Fitting a nanobody to a nuclear transport factor 2 family protein

A phenylalanine sits next to an arginine on a helix of our target, offering a binder an aromatic ring beside a positive charge. The target is a nuclear transport factor 2 family protein from Pseudomonadota, possibly a single domain of it, and the binder is a nanobody.

Target sequence: MTTTSSSPALQTVERFLEHIFRGETAQAMALVAPQAAFVGARAEGHPRIAFQGRFTGPEGAQRFFTAFGEALEPGEFEITGRFGEGEHAALYGRLRHRSRATGRDFASDWALVCRVRDGQLHFYHFYEDTAALEVALGVAPEAAIAA

Starting nanobody: QVQLQESGGGLVQPGGSLRLSCAASGFTFSHNLMYWVRQAPEKGLEWVSTINPGGRTIYYKDSVKGRFTVSRDNAKNTLYLQMNSLKPEDAAQYYCAKRRSGSWVGDVADEDNIYRGQGTQVTVSS

Modelled complex:
């Protein structure tokens, strides 16, 4: 009965993600503005997690995803909610990846907040459970691992 | 080492069906995204489908959506492509593939970014 209209900002983010999942990296990067900010969890980064911190433009976005893939085997990535308004878009869901270094699963809720202008990403901030990530990657204090 | 072996190609008439298989070894198949790519004569590689490790998230090239179905059996380390309603433009050498780095960077329709097998030929003719 009800039909929701999609926001153009949300549509752009969804196309970006689809290109990534389809292995269409050049087309994904074409949606990234030259000065776009990609932020992996904590803006200050982490000395042992190469995909946290700030990355600029299409080249930075490529480094972000390269670092991600070198650390984690991509697995399940489910979008459970999404919305957009004006230039803003937000998506959230659940993921499960596998740490290459430890063989451990990394399961997390996640959120993605974006700004889109003129059909391009200008801001992309990916949030996840960083405590669980550090345990999975083997960079957490030993007390956090021993549950 | 990574080994991928495609099979199940053949000659069919337009509208026919084929089921391709890909046997995988030398890596943890159940942890990897897998892809189907294809190459027609004198053309570059073309992405066809992506399937995630659990088999629940699947993407298709628009021209094959609704006609092709990718699936996987992680217990048998095997990837499948069911191709229905085949058209002449589907004729190609078909390859199953995995990314060399596991990253989301680099087009899978570029041989430098993937491992693939020898391929299996699909021919569609009247």

All structures and binding changes here come from a computational model's assessment of predicted interfaces, with nothing measured. Numbering is sequential along each chain and follows no antibody scheme.

The starting nanobody meets the target's Phe21, Arg22 and surrounding surface with its binding loops, CDR1, CDR2 and CDR3, plus a little framework. Each design is made from the template, meaning the best design so far, and compared with it.

Q: What does Y35N do in the nanobody's CDR1?

A: It is computed to be strongly unfavorable. Tyr35 only grazes the target's Phe21 and Arg22, yet with asparagine there the complex cannot be modelled reliably. Such light contact does not explain so large a loss, though the ring may support the nanobody's own binding surface.

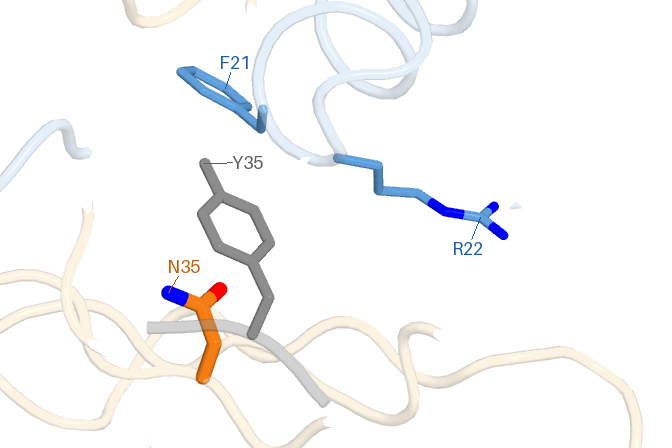
Y35N beside target Phe21 and Arg22, with the old side chain gray, the new one orange and target residues blue. These views use one predicted model apiece and draw its polar contacts as dashes; a bond that most other predictions lack is treated as absent in the text.

Q: How about P53I in CDR2 together with V108S in CDR3?

A: The pair is inferior by the score. In the template, Pro53 rests on target Gly75, while Val108 lies against target Gly23 and shares a backbone hydrogen bond with it. The edited nanobody has no dependable predicted placement, and neither edit can be singled out.

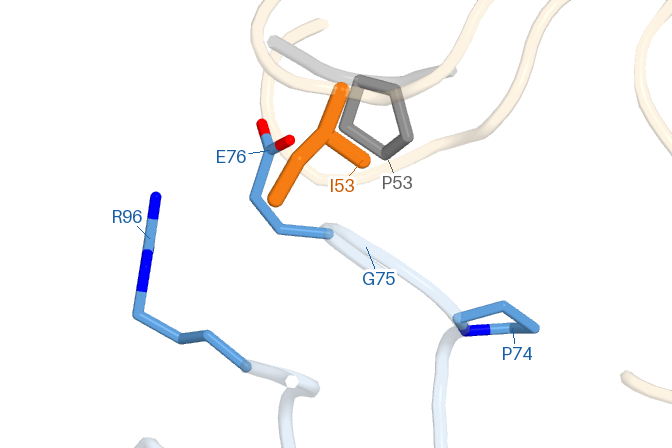
P53I with target Pro74, Gly75, Glu76 and Arg96.

Q: What happens when G54K adds a long side chain to CDR2?

A: The calculation is essentially indifferent, so the template stays. Lys54 keeps the backbone hydrogen bond that glycine makes to target Glu76 and also leans against that residue, though no salt bridge appears. Elsewhere, the nanobody's Trp104 loses its backbone hydrogen bond to target Thr25, which may offset the added contact.

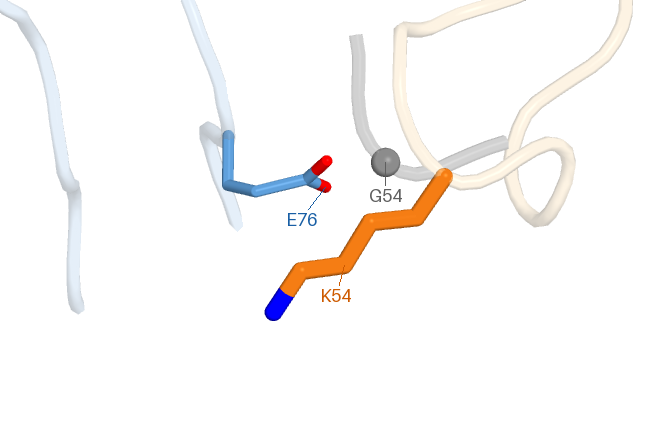
G54K next to target Glu76.

Q: And T57N, further along CDR2?

A: This edit is strongly favored by the calculation, and the design becomes the template. Thr57 hardly reaches target Phe77, whereas Asn57 hydrogen bonds to its backbone. Asparagine carries its polar group further out than threonine does, which probably suits the distance to this strand. The nanobody's Asn52 also gains a hydrogen bond to the backbone of target Gly75, and its Trp104 meets target Gly69 while giving up the bond to Thr25.

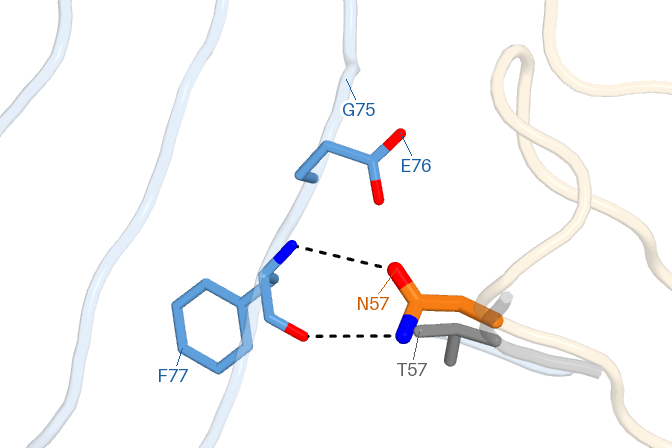
T57N alongside target Gly75, Glu76 and Phe77.

Q: Does swapping isomers with L33I matter in CDR1?

A: Yes, it is computed to be unfavorable. Both side chains touch target Pro74, but the contacts just gained by the nanobody's Asn52, Asn57 and Trp104 disappear. Isoleucine branches closer to the backbone and may nudge the neighboring loops out of position.

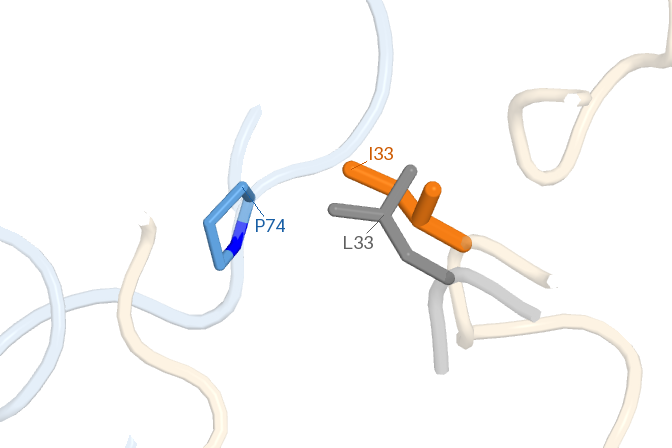
L33I beside target Pro74.

Q: What comes of combining Y35V in CDR1 with V108N in CDR3?

A: The design is far inferior by the score. The template's Tyr35 skims target Phe21 and Arg22, and its Val108 sits on target Gly23, but the new complex is too uncertain to read contacts from. The result fits a need for tyrosine at position 35, although V108N may contribute.

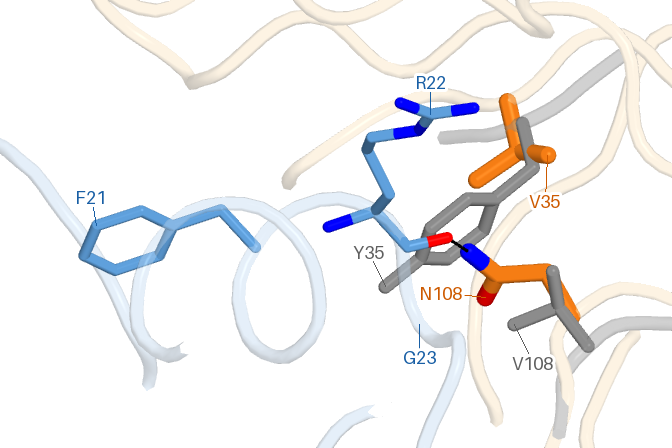
V108N and Y35V with target Phe21, Arg22 and Gly23.

Q: What if N52F puts an aromatic ring into CDR2?

A: The calculation favors it, and Phe52 joins Asn57 in the template. Asn52 hydrogen bonds to target Glu76 and the backbone of Gly75. Phe52 trades those bonds for contact with target Phe21. A plausible reason is that burying nonpolar rings together is worth more here than polar bonds that must compete with water.

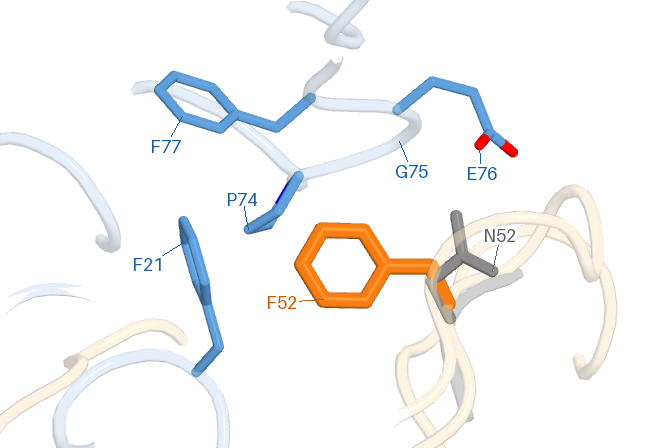
N52F among target Phe21 and the strand from Pro74 to Phe77.

Q: How does CDR3 respond to W104V?

A: The edit is computed to be about neutral and is not kept. Trp104 spreads over target Ile20, Phe21, Phe65, Phe68 and Pro74, while Val104 touches Gly69 and Pro74. Shedding so much contact at no clear cost suggests that this hydrophobic patch does not require tryptophan's bulk.

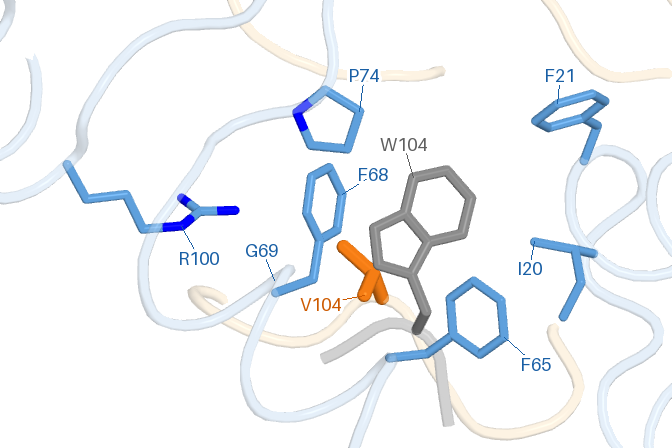
W104V with target residues including Ile20, Phe21, Phe65, Phe68, Gly69 and Pro74.

Q: Where do F52I in CDR2 and S103Y in CDR3 lead?

A: Together they are heavily disfavored by the calculation. Ile52 still meets target Phe21 and adds Glu76. Ser103 touches and hydrogen bonds to target Thr66, whereas Tyr103 does both with Glu70. The nanobody's Arg56 even gains a salt bridge to target Glu78. The contacts give no clear explanation, though losing either the ring at 52 or the bond to Thr66 could matter.

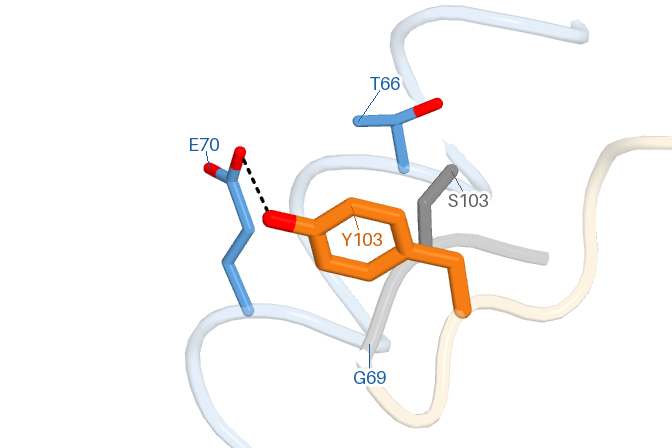
S103Y near target Thr66, Gly69 and Glu70.

Q: What does N57T do, returning this CDR2 position to threonine?

A: The reversal is computed to be very unfavorable. The hydrogen bond to the backbone of target Phe77 disappears, leaving only a glancing touch. The nanobody's Phe52 picks up contact with target Glu76 and Phe77, evidently without making up the difference. Asparagine at 57 is thus preferred with either asparagine or phenylalanine at 52.

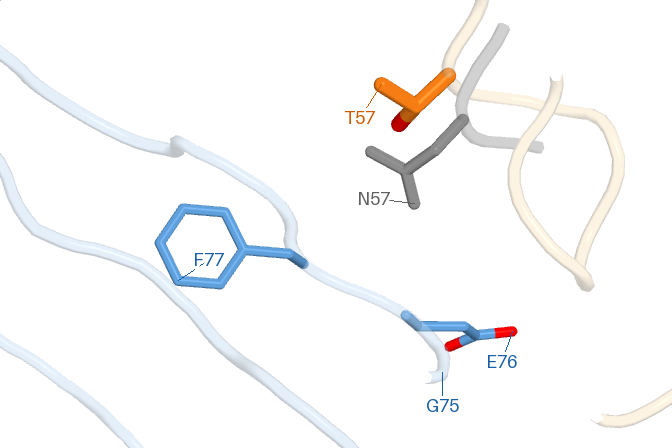
N57T alongside target Gly75, Glu76 and Phe77.

Q: What about a polar side chain in CDR3, through V105S?

A: By the score, this design is inferior. Val105 nestles among target Thr25, Gln62 and Thr66, while Ser105 engages only Thr66, adding a hydrogen bond. Next door, the nanobody's Trp104 loses touch with target Ile20, Phe21 and Phe68. Valine may help seat this whole stretch of the loop.

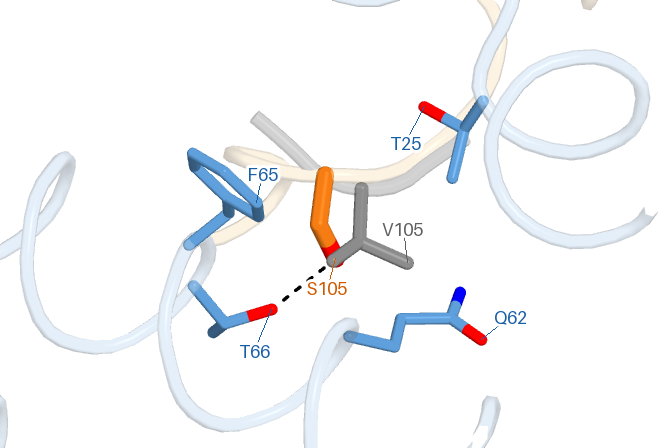
V105S with target Thr25, Gln62, Phe65 and Thr66.

Q: How do G102K and W104L fare together in CDR3?

A: They are superior by the score, and both enter the template. Gly102 only brushes target Gly69, Glu70 and Arg100, whereas Lys102 lies against Arg100, perhaps using its long hydrocarbon stem despite the shared positive charge. Leu104 keeps tryptophan's contacts with target Phe68 and Pro74 and lets the others go. Neither edit is tested alone, so the predicted gain belongs to the pair.

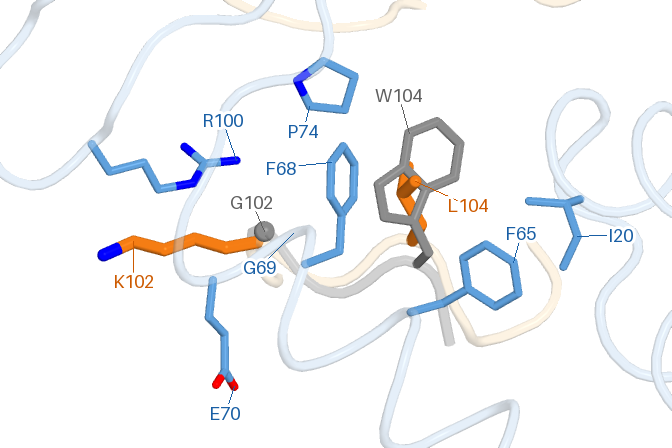
W104L and G102K with target residues including Phe68, Glu70, Pro74 and Arg100.

Q: What follows from Y59M in CDR2?

A: The calculation disfavors it. Tyr59 covers target Phe21 and Arg22, but Met59 retains only Phe21. A flat ring probably suits the arginine better than a flexible chain does. The nanobody's Lys65 also ends up near the like charge of target Arg22, and its Val105 loses contact with target Thr25.

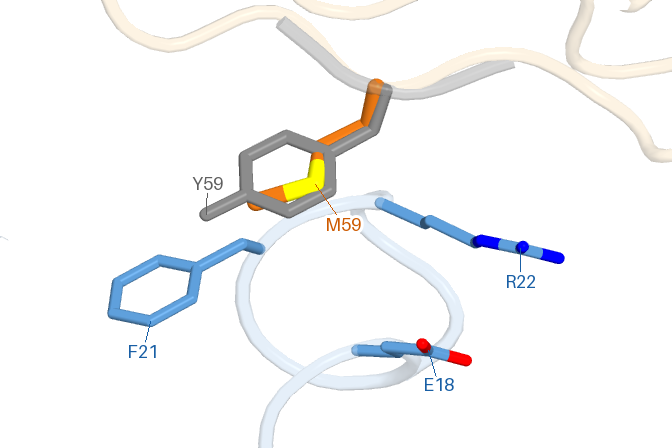
Y59M beside target Glu18, Phe21 and Arg22.

Q: And Y59F at that position, paired with G106K in CDR3?

A: This combination is computed to be strongly unfavorable. Phe59 keeps tyrosine's contact with target Phe21 but loses Arg22, hinting that the hydroxyl matters as well as the ring. Lys106 preserves glycine's backbone hydrogen bond to target Thr25, and the nanobody's Val105 gains a similar bond. Replacing glycine could strain the loop, but the contacts do not account for the size of the drop.

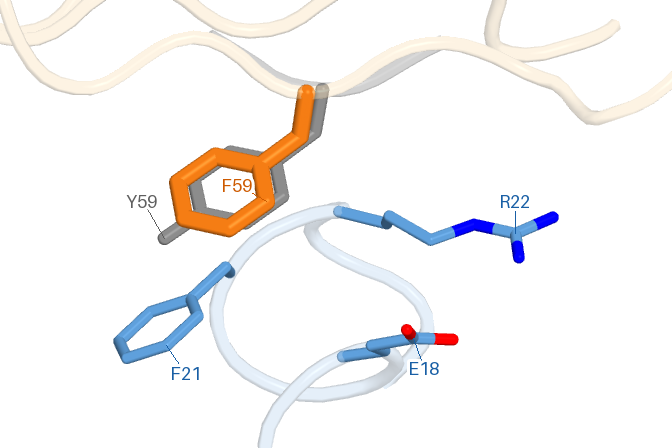
Y59F beside target Glu18, Phe21 and Arg22.

Q: Does L104I make a difference in CDR3?

A: The designs are about level by the score, and leucine stays. Leu104 touches target Phe68 and Pro74, while Ile104 shifts to Phe65 and Phe68. As with valine earlier, the patch appears to accept different nonpolar shapes. The nanobody's Lys65 again approaches target Arg22, so that proximity alone may cost little.

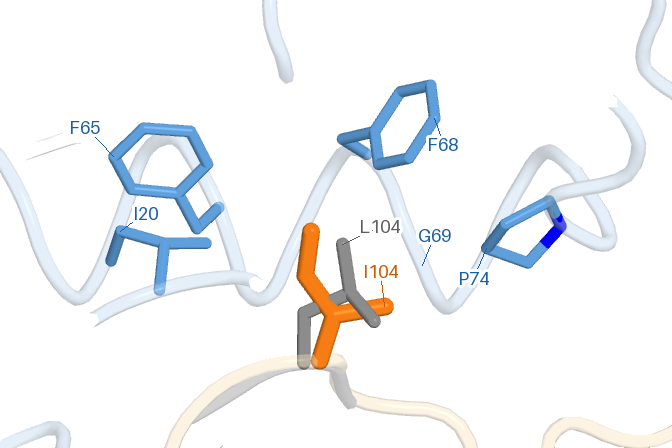
L104I among target Ile20, Phe65, Phe68, Gly69 and Pro74.

Q: What is the effect of S103Y with D107S, both in CDR3?

A: The pair is sharply disfavored by the calculation. Tyr103 lies along target Thr66, Gly69 and Glu70, exchanging serine's hydrogen bond to Thr66 for a bond to Glu70. Asp107 hydrogen bonds to the backbone of target Thr25 and Ala26, whereas Ser107 scarcely meets Gly23 and Thr25. Aspartate suits the exposed amides at the start of a helix, so its loss may hurt, although the edits are not separated. Meanwhile, the charge on the nanobody's Lys102 nears target Arg100, and its Leu104 moves from target Phe68 to Ile20.

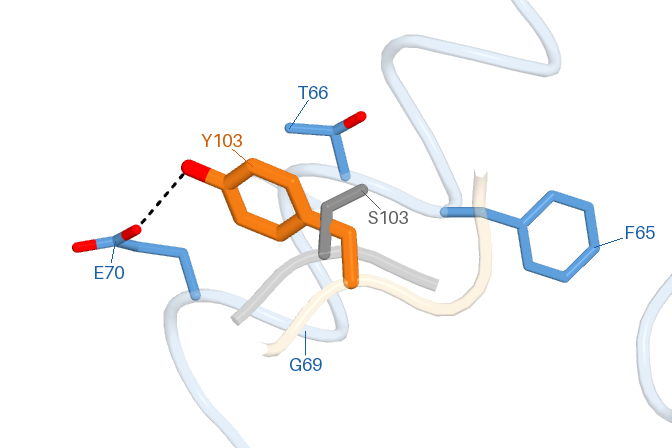
S103Y with target Phe65, Thr66, Gly69 and Glu70.

Q: What do Y35Q in CDR1 and P53S in CDR2 produce?

A: A design that is far inferior by the score. Gln35 replaces tyrosine's faint contacts with a hydrogen bond to the backbone of target Arg22. Ser53 bonds to the backbone of target Pro74, where proline rests against Pro74 and Gly75. The nanobody's Leu33 also loses its contact with target Pro74. The new bonds probably cannot repay the lost packing and rigidity, though each edit's share is unknown.

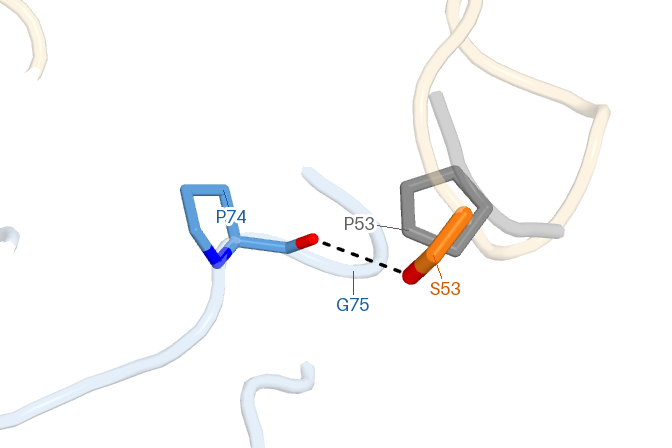
P53S next to target Pro74 and Gly75.

The best design of the series carries N52F, T57N, G102K and W104L. It is far superior to the starting nanobody by the score, and its interface is predicted with confidence.

Final nanobody: QVQLQESGGGLVQPGGSLRLSCAASGFTFSHNLMYWVRQAPEKGLEWVSTIFPGGRNIYYKDSVKGRFTVSRDNAKNTLYLQMNSLKPEDAAQYYCAKRRSKSLVGDVADEDNIYRGQGTQVTVSS

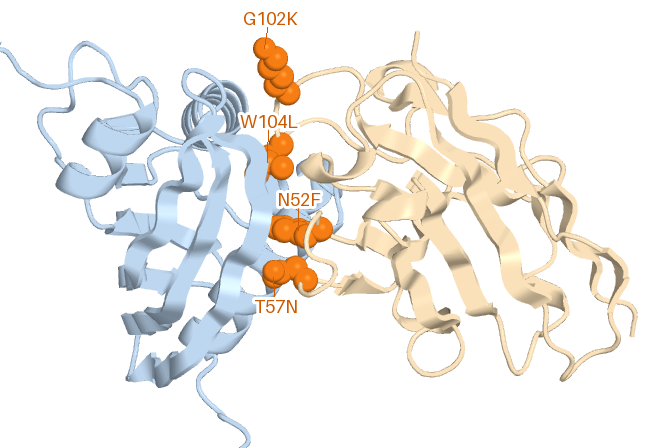
The final complex, with the target pale blue, the nanobody pale orange and the side chains that differ from the start as orange spheres.

Along the target's strand, the predictions most clearly favor asparagine at nanobody position 57, reaching the backbone of target Phe77. Around target Phe21 and Arg22 they favor aromatic side chains, with phenylalanine at 52 and tyrosine at 59. The nanobody's Trp47 and Thr50 hydrogen bond to the target backbone there, and its Asp62 forms a salt bridge with target Arg22, though no edit tests these residues.

In CDR3, the predictions accept several hydrophobic side chains at 104 and favor leucine there in combination with Lys102. They prefer valine to serine at 105. The nanobody's Ser103, Gly106, Asp107 and Val108 supply hydrogen bonds to the target's helices and the adjoining loop. These look worth keeping, as does its Pro53 in CDR2, although the evidence comes only from paired edits.

The predictions argue against replacing the nanobody's Tyr35, however light its contacts look, and against isoleucine at 33 or threonine at 57. They also discourage giving up snug nonpolar contact on this target merely to add a hydrogen bond.